# Design review: a minibinder for a viral DUF4406 domain

The starting design is a helical minibinder of 80 residues, set against a DUF4406 domain-containing protein from a viral metagenome. The structures and binding effects described here may be plausible, but all are computed and none is measured.

Target sequence: MEKKEMEKGMKVVFIAGPYKAPTIYQTMWNIMEARRIALKYWALGYAVICPHSNSGLFDGGIREEPWYAGDQEFVRRSDIVVAMHGWRNSKGATAEIELAKELGKHIIFEKEEE

Starting design: QTYKEMLAEIRKELPGTENMSARQLFERILEVAEEDSGSPEKLGKDPTKMIEVFKKLAKKRPGLRNILNMMADFVAKLAQ

In silico complex, binder last:
Amino acid sequence: MEKKEMEKGMKVVFIAGPYKAPTIYQTMWNIMEARRIALKYWALGYAVICPHSNSGLFDGGIREEPWYAGDQEFVRRSDIVVAMHGWRNSKGATAEIELAKELGKHIIFEKEEE
Amino acid sequence: QTYKEMLAEIRKELPGTENMSARQLFERILEVAEEDSGSPEKLGKDPTKMIEVFKKLAKKRPGLRNILNMMADFVAKLAQ
């Protein structure tokens, strides 16, 4: 049974949300929240692309254009896009959600954790 | 430890926070850390001091240890 389910492949979720913020506290919060949501979807059995985990280490070392293009390619390859609370405050996340809409992707809008 | 369990520990450690959102708890932890530091200045501009304050407070408040260590690790990675 488990072998059969894994042979079908996992649905892929892309986490779209704010990352860089005016203060290090706000950036840290954004990364923590993205990871919380990613863990939620991993626990539900999805394969998760969380760009906050990818870009958080390289923010000062790579120009912004490669990050945006890479993330948009990940959106194209995802089955579901999950919009974090506050995604409208991020140019990157807004672009990702707009792309998901253009492609007819299933979009889930997450609430902030209470 | 799940995220919900961690939030519950924080709410237990910090009286008056039962109805706070996760964002509000995070901001409250920062306020407590700044108060404990004794500095009138905000911590957000000196990563080394932020880490020292978080680690020091984690020793004083075991219920906050997990979240403060995680915050210190994030700051350390962002400062590289």

The binder lies across the target helix that runs from I24 through R36. Binder helix 2 covers the target's Y25 and W29, while helix 4 rests on its I24, M28, I31 and M32. Helix 1 and the start of helix 2 reach the target's acidic tail, E112 to E114. Each step is compared with the parent sequence, meaning the best design up to that point.

## Helix 2 and the acidic tail

Step 1 changes M to L at position 20, a loop site with no stable target contact, and E to L at position 34, where the glutamate hydrogen bonds to the target's Y25. The predicted effect is negative, and no reliable binding arrangement emerges. Leucine cannot make that hydrogen bond, which may matter, though either substitution could be responsible.

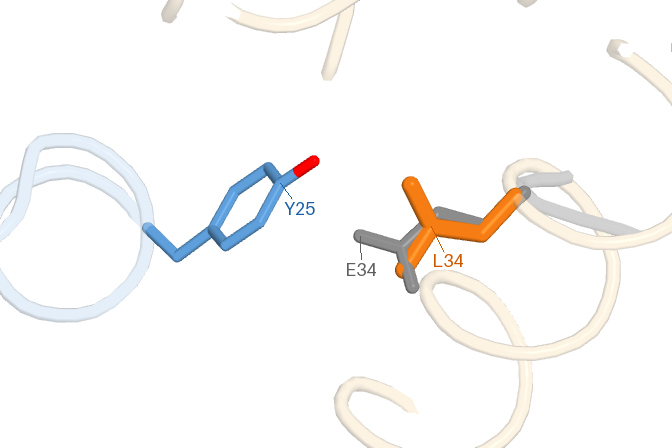
E to L at position 34 near the target's Y25, overlaid on the parent's pose, with the old side chain gray, the new one orange and target residues blue. In every panel, a dashed line is a polar contact in that particular model; some don't hold up in repeat predictions, and the text doesn't count them.

Step 2 substitutes R to E at position 23 and F to L at position 26. Binder R23 lies against the target's W29 and forms a salt bridge with E112, while binder F26 covers the target's Y25, M28, W29 and M32. Predicted affinity decreases, and the binder's placement becomes uncertain. A glutamate facing the acidic tail may be repelled, but the smaller leucine could also contribute.

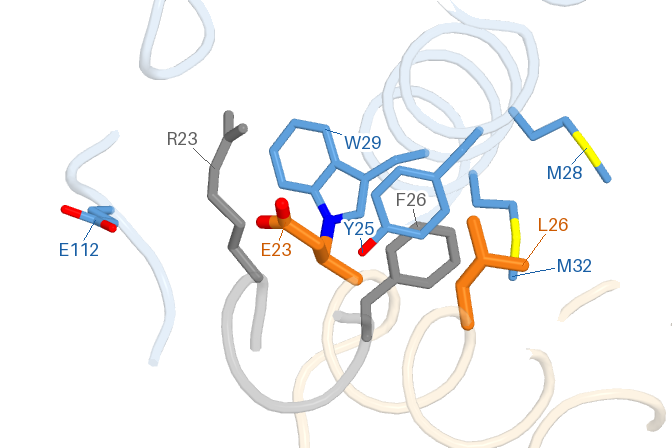
R to E at position 23 and F to L at position 26, with the target's Y25, M28, W29, M32 and E112.

Step 3 makes A to S at position 22 and R to P at position 23, again removing the arginine's salt bridge. Binder A22 touches the target's E113 and shares a backbone hydrogen bond with it. The pair is predicted to weaken binding and yields no dependable pose. Proline offers neither a positive charge nor a long side chain to lay on the target's W29.

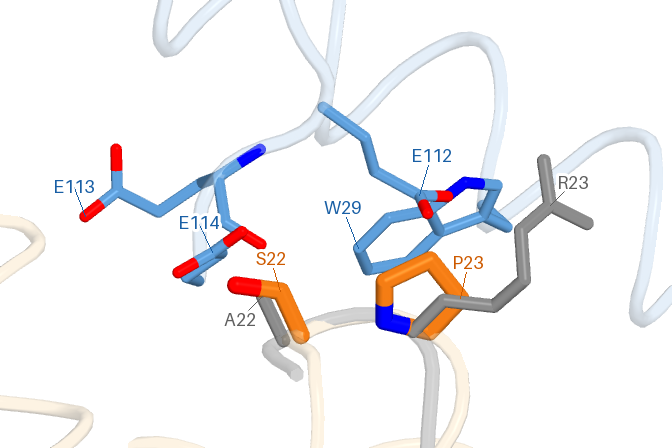
A to S at position 22 and R to P at position 23, overlaid on the parent's pose beside the target's W29 and E112 to E114.

Step 4 revisits these tail contacts with A to K at position 22 and R to N at position 23. The predicted effect is negative, with the pose again unresolved. Moving the positive charge one position earlier is apparently not enough, at least with a short asparagine beside it.

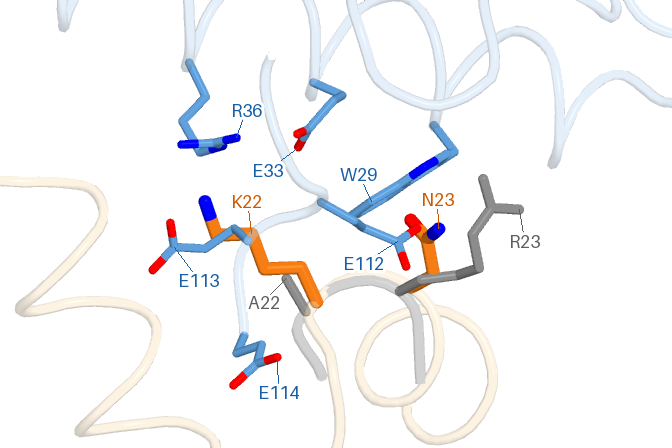
A to K at position 22 and R to N at position 23, overlaid on the parent's pose near the target's W29, E33, R36 and E112 to E114.

Step 5 combines S to R at position 21, a loop site that grazes the target's tail, with L to F at position 30, which rests on the target's Y25. Predicted affinity decreases, and no trustworthy pose remains to show why. The rigid phenylalanine might crowd the tyrosine. The starting design is still the parent sequence.

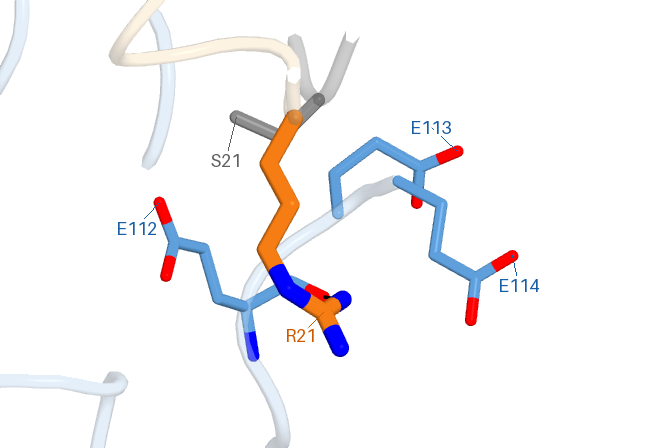
S to R at position 21, with the target's E112, E113 and E114.

Step 6 changes Y to W at position 3 and A to R at position 22. Both old residues touch the target's E113, and the tyrosine also meets its R36. This combination is predicted to strengthen binding and becomes the parent sequence. Binder W3 keeps the contact with R36. Binder R22 forms a salt bridge with the target's E33, hydrogen bonds to the E112 backbone and lies along R36 despite their like charges. These links plausibly outweigh the salt bridge to E112 that binder R23 loses, though the tryptophan may share the credit.

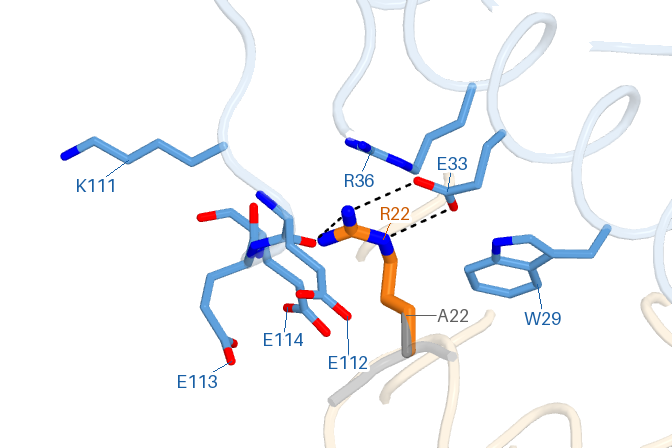
A to R at position 22, with the target's W29, E33, R36 and K111 to E114.

Step 7 makes a single substitution, R to Q at position 22, replacing the side chain that links the target's E33 and E112. The predicted effect is strongly negative, and the binder has no well-defined placement. Glutamine can hydrogen bond but is shorter and uncharged, so arginine's reach and charge probably matter here.

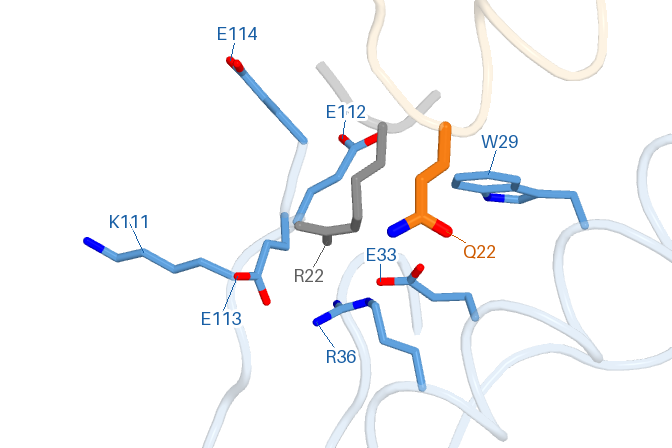
R to Q at position 22, with the target's W29, E33, R36 and K111 to E114.

## Helix 4 and the loop after helix 2

Step 8 pairs S to A at position 21, which only brushes the target's E113, with L to E at position 78, which sits against its I24 and T27. Predicted affinity decreases sharply, with no reliable pose. The likelier cause is the charge placed on a largely nonpolar patch, although it is not tested alone.

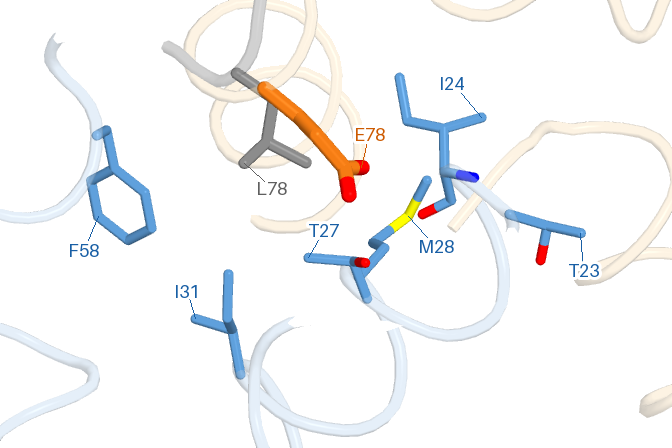
L to E at position 78, overlaid on the parent's pose near the target's I24, T27, M28 and I31.

In step 9 the substitution is L to I at position 43, a loop residue in marginal contact with the target's Y25. It is predicted to weaken binding. The isoleucine makes no lasting contact. Backbone hydrogen bonds to the target's I24 and Y25 appear elsewhere, but binder F26 leaves the target's M28 and binder M50 leaves its I24. Branching next to the backbone may reshape the loop at the expense of nonpolar packing.

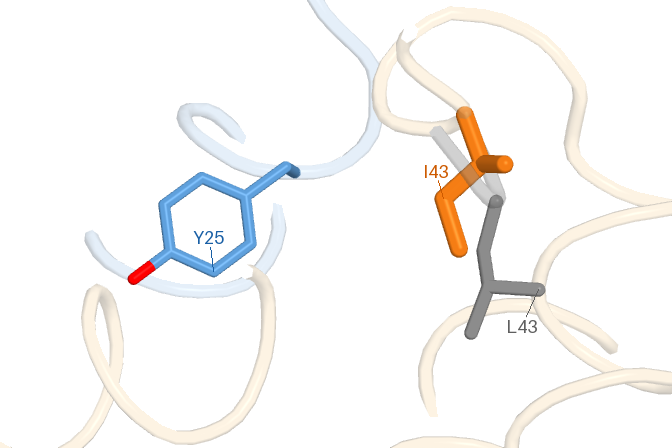
L to I at position 43, with the target's Y25.

Step 10 substitutes L to K at position 30 and G to D at position 44. The leucine rests on the target's Y25, and the glycine's backbone hydrogen bonds to that residue. Predicted affinity increases, and both substitutions are carried forward. Binder K30 still lies on the tyrosine, as its long hydrocarbon stem allows, and binder D44 meets the target's T23. The tyrosine also gains packing from binder F54 and M71 and a hydrogen bond to the backbone of binder F26. A closer fit around this ring may explain the gain.

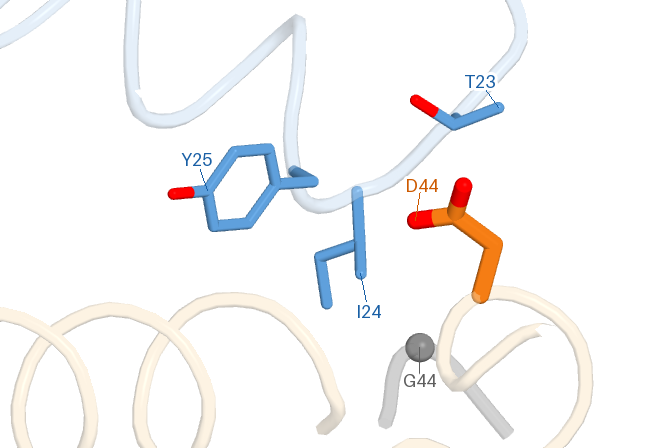
G to D at position 44, with the target's T23, I24 and Y25.

Step 11 changes M to A at position 70, which lightly touches the target's M32, and L to Q at position 78, which now covers its I24, T27, M28 and I31. The predicted effect is negative. The alanine loses contact, and the glutamine only skims the target's Y19, I31 and D59. The whole binder shifts, gaining a salt bridge to the target's E113 but losing several contacts, including the hydrogen bond from binder R22 to E112. Together with step 8, this suggests that position 78 needs a nonpolar side chain.

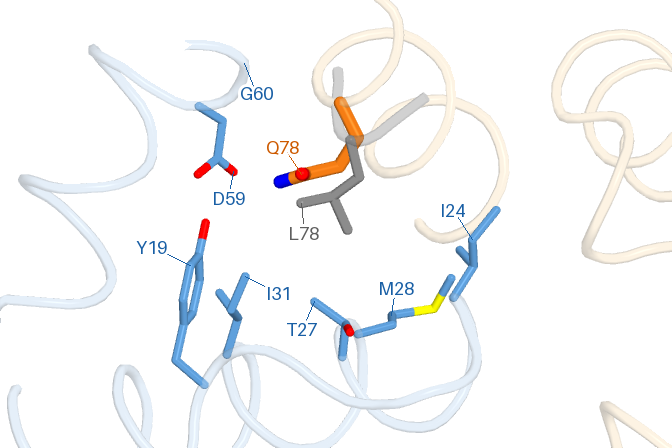
L to Q at position 78, with the target's Y19, I24, T27, M28, I31 and D59.

Step 12 is F to I at position 74, where the ring contacts the target's M28, I31, M32 and R35. The substitution is predicted to strengthen binding and enters the parent sequence. Isoleucine keeps the same partners, while binder I67 and M70 now pack against the target's M32. The smaller side chain probably lets helix 4 settle closer, even though binder K77 comes near the like-charged R35.

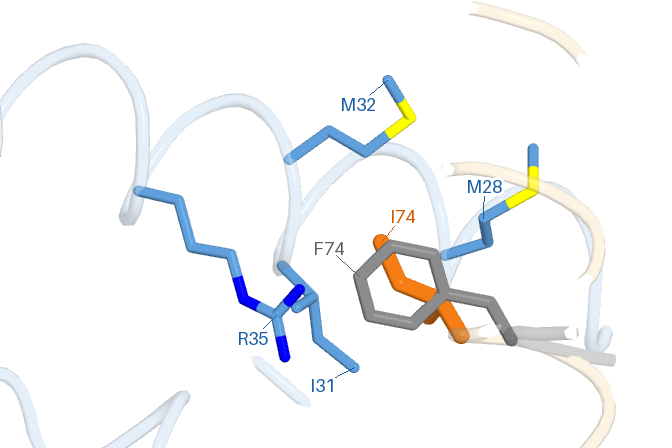
F to I at position 74, with the target's M28, I31, M32 and R35.

## The face from T23 to R36

Step 13 makes F to V at position 26 and K to N at position 45. The phenylalanine contacts the target's W29 and M32 and hydrogen bonds to Y25 through its backbone, while the lysine has no persistent partner. The predicted effect is positive, and this becomes the parent sequence. Binder V26 fits against the target's Y25, W29 and M32, and binder N45 touches T23 and hydrogen bonds to the I24 backbone. Binder D44 also bonds to that backbone, and binder E27 takes up contact with Y25 as F54 and M71 release it. A compact valine and a better anchored loop could both help.

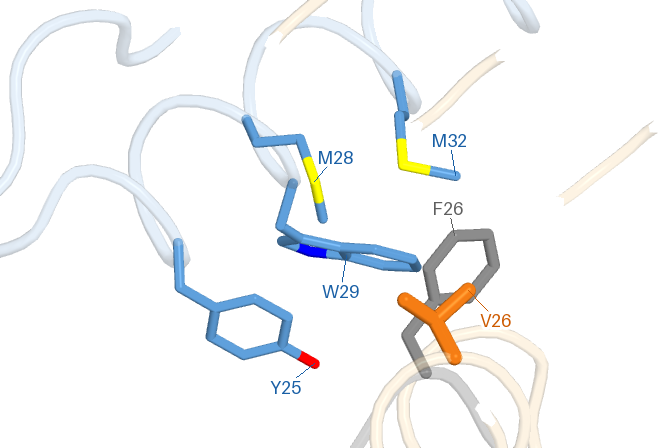
F to V at position 26, with the target's Y25, M28, W29 and M32.

Step 14 combines N to S at position 45, the loop's contact with the target's T23 and I24, and M to W at position 71, which lies on its M28 and M32. Predicted affinity decreases. The serine has no stable contact, and the tryptophan keeps only M28. Binder V26 and E27 come away from the target's Y25, and polar contacts gained elsewhere do not compensate. Serine may be too short, tryptophan too bulky, or both.

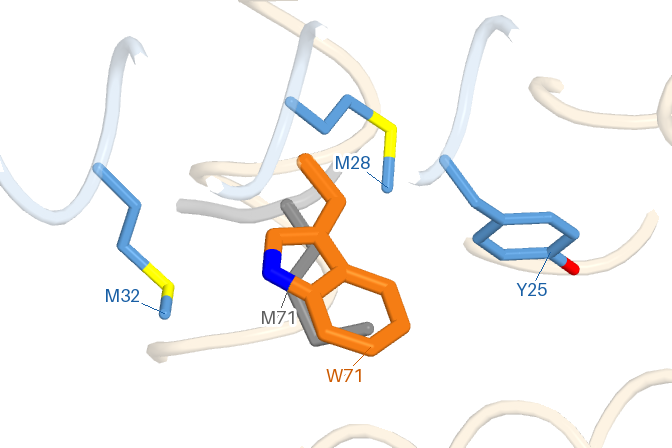
M to W at position 71, with the target's Y25, M28 and M32.

Step 15 substitutes W to Y at position 3 and R to K at position 23. The tryptophan touches the target's M32 and R36, while the arginine lies on W29 and hydrogen bonds to Q26. Predicted affinity is essentially unchanged, and the parent sequence stays. Tyrosine retains the R36 contact and lysine the W29 contact, suggesting that the lost interactions contribute little.

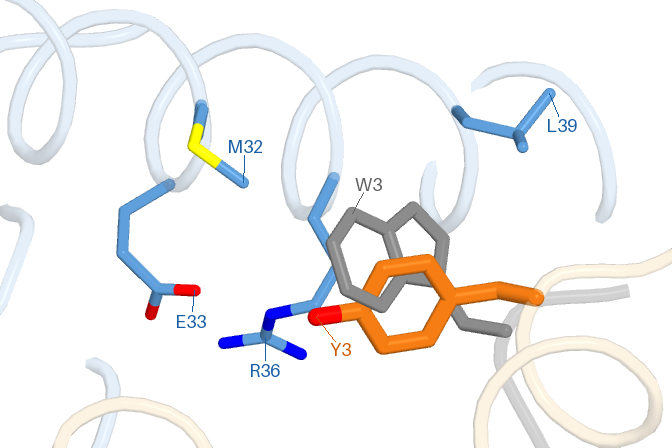
W to Y at position 3, with the target's M32, E33, R36 and L39.

Step 16 is I to F at position 74, the site facing the target's M28, I31, M32 and R35. It is predicted to weaken binding. The ring misses M28, binder M70 loses the target's M32, and binder M50 loses its I24. This agrees with step 12 and supports the idea that a bulky ring holds helix 4 away.

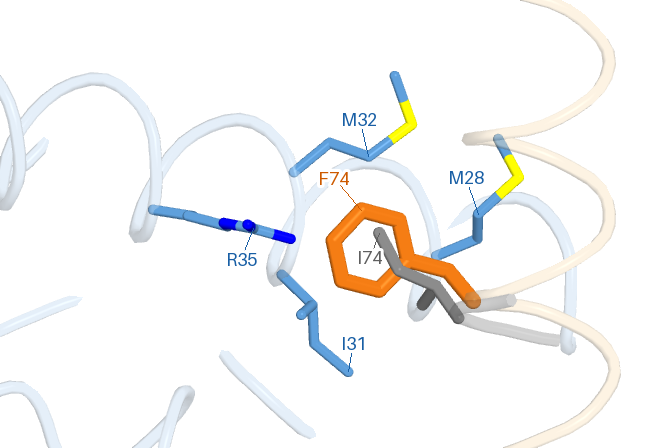
I to F at position 74, with the target's M28, I31, M32 and R35.

Step 17 isolates R to K at position 23, beside the target's Q26 and W29. The predicted effect is neutral, so the arginine stays. Lysine gives up the hydrogen bond but still lies on the tryptophan, which appears to be sufficient.

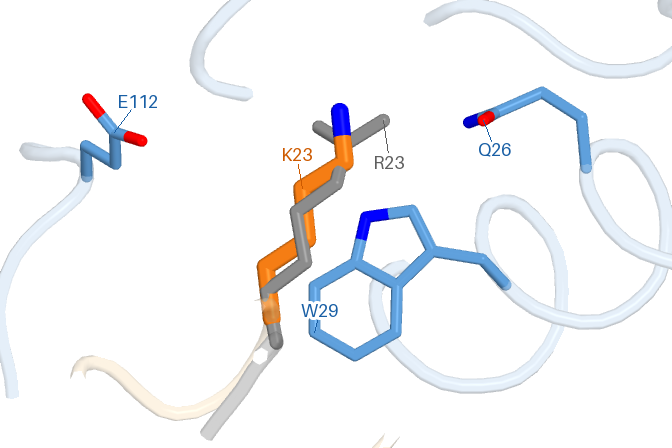
R to K at position 23, with the target's Q26, W29 and E112.

## The whole interface

The best design is the one from step 13, carrying W3, R22, V26, K30, D44, N45 and I74. Its modelled interface is confident, and its predicted affinity is far higher than that of the starting design.

Final design: QTWKEMLAEIRKELPGTENMSRRQLVERIKEVAEEDSGSPEKLDNDPTKMIEVFKKLAKKRPGLRNILNMMADIVAKLAQ

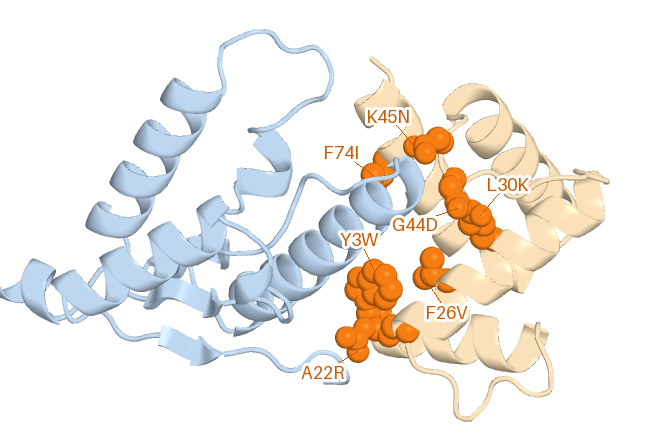
The final complex, with the target pale blue, the binder pale orange and side chains that differ from the start shown as orange spheres.

The predictions favor close nonpolar packing on the target's I24, M28, I31 and M32. The binder supplies this through M50 and helix 4, with isoleucine preferred to phenylalanine at position 74, methionines at 70 and 71, and leucine at 78. Around the target's Y25, they favor binder V26 and K30, along with a loop whose D44 and N45 hydrogen bond to the target backbone. These four residues arrive in pairs, so their individual contributions are uncertain.

The clearest polar preference is arginine at binder position 22, reaching the target's E33 and the backbone of E112. Position 23 accepts arginine or lysine against the target's W29, and position 3 appears to accept tryptophan or tyrosine against its R36. The predictions argue against glutamine at 22, isoleucine at 43 and phenylalanine at 74. On the weaker evidence of paired substitutions, it also seems best to avoid short or acidic residues at 23, tryptophan at 71, and polar or charged residues at 78.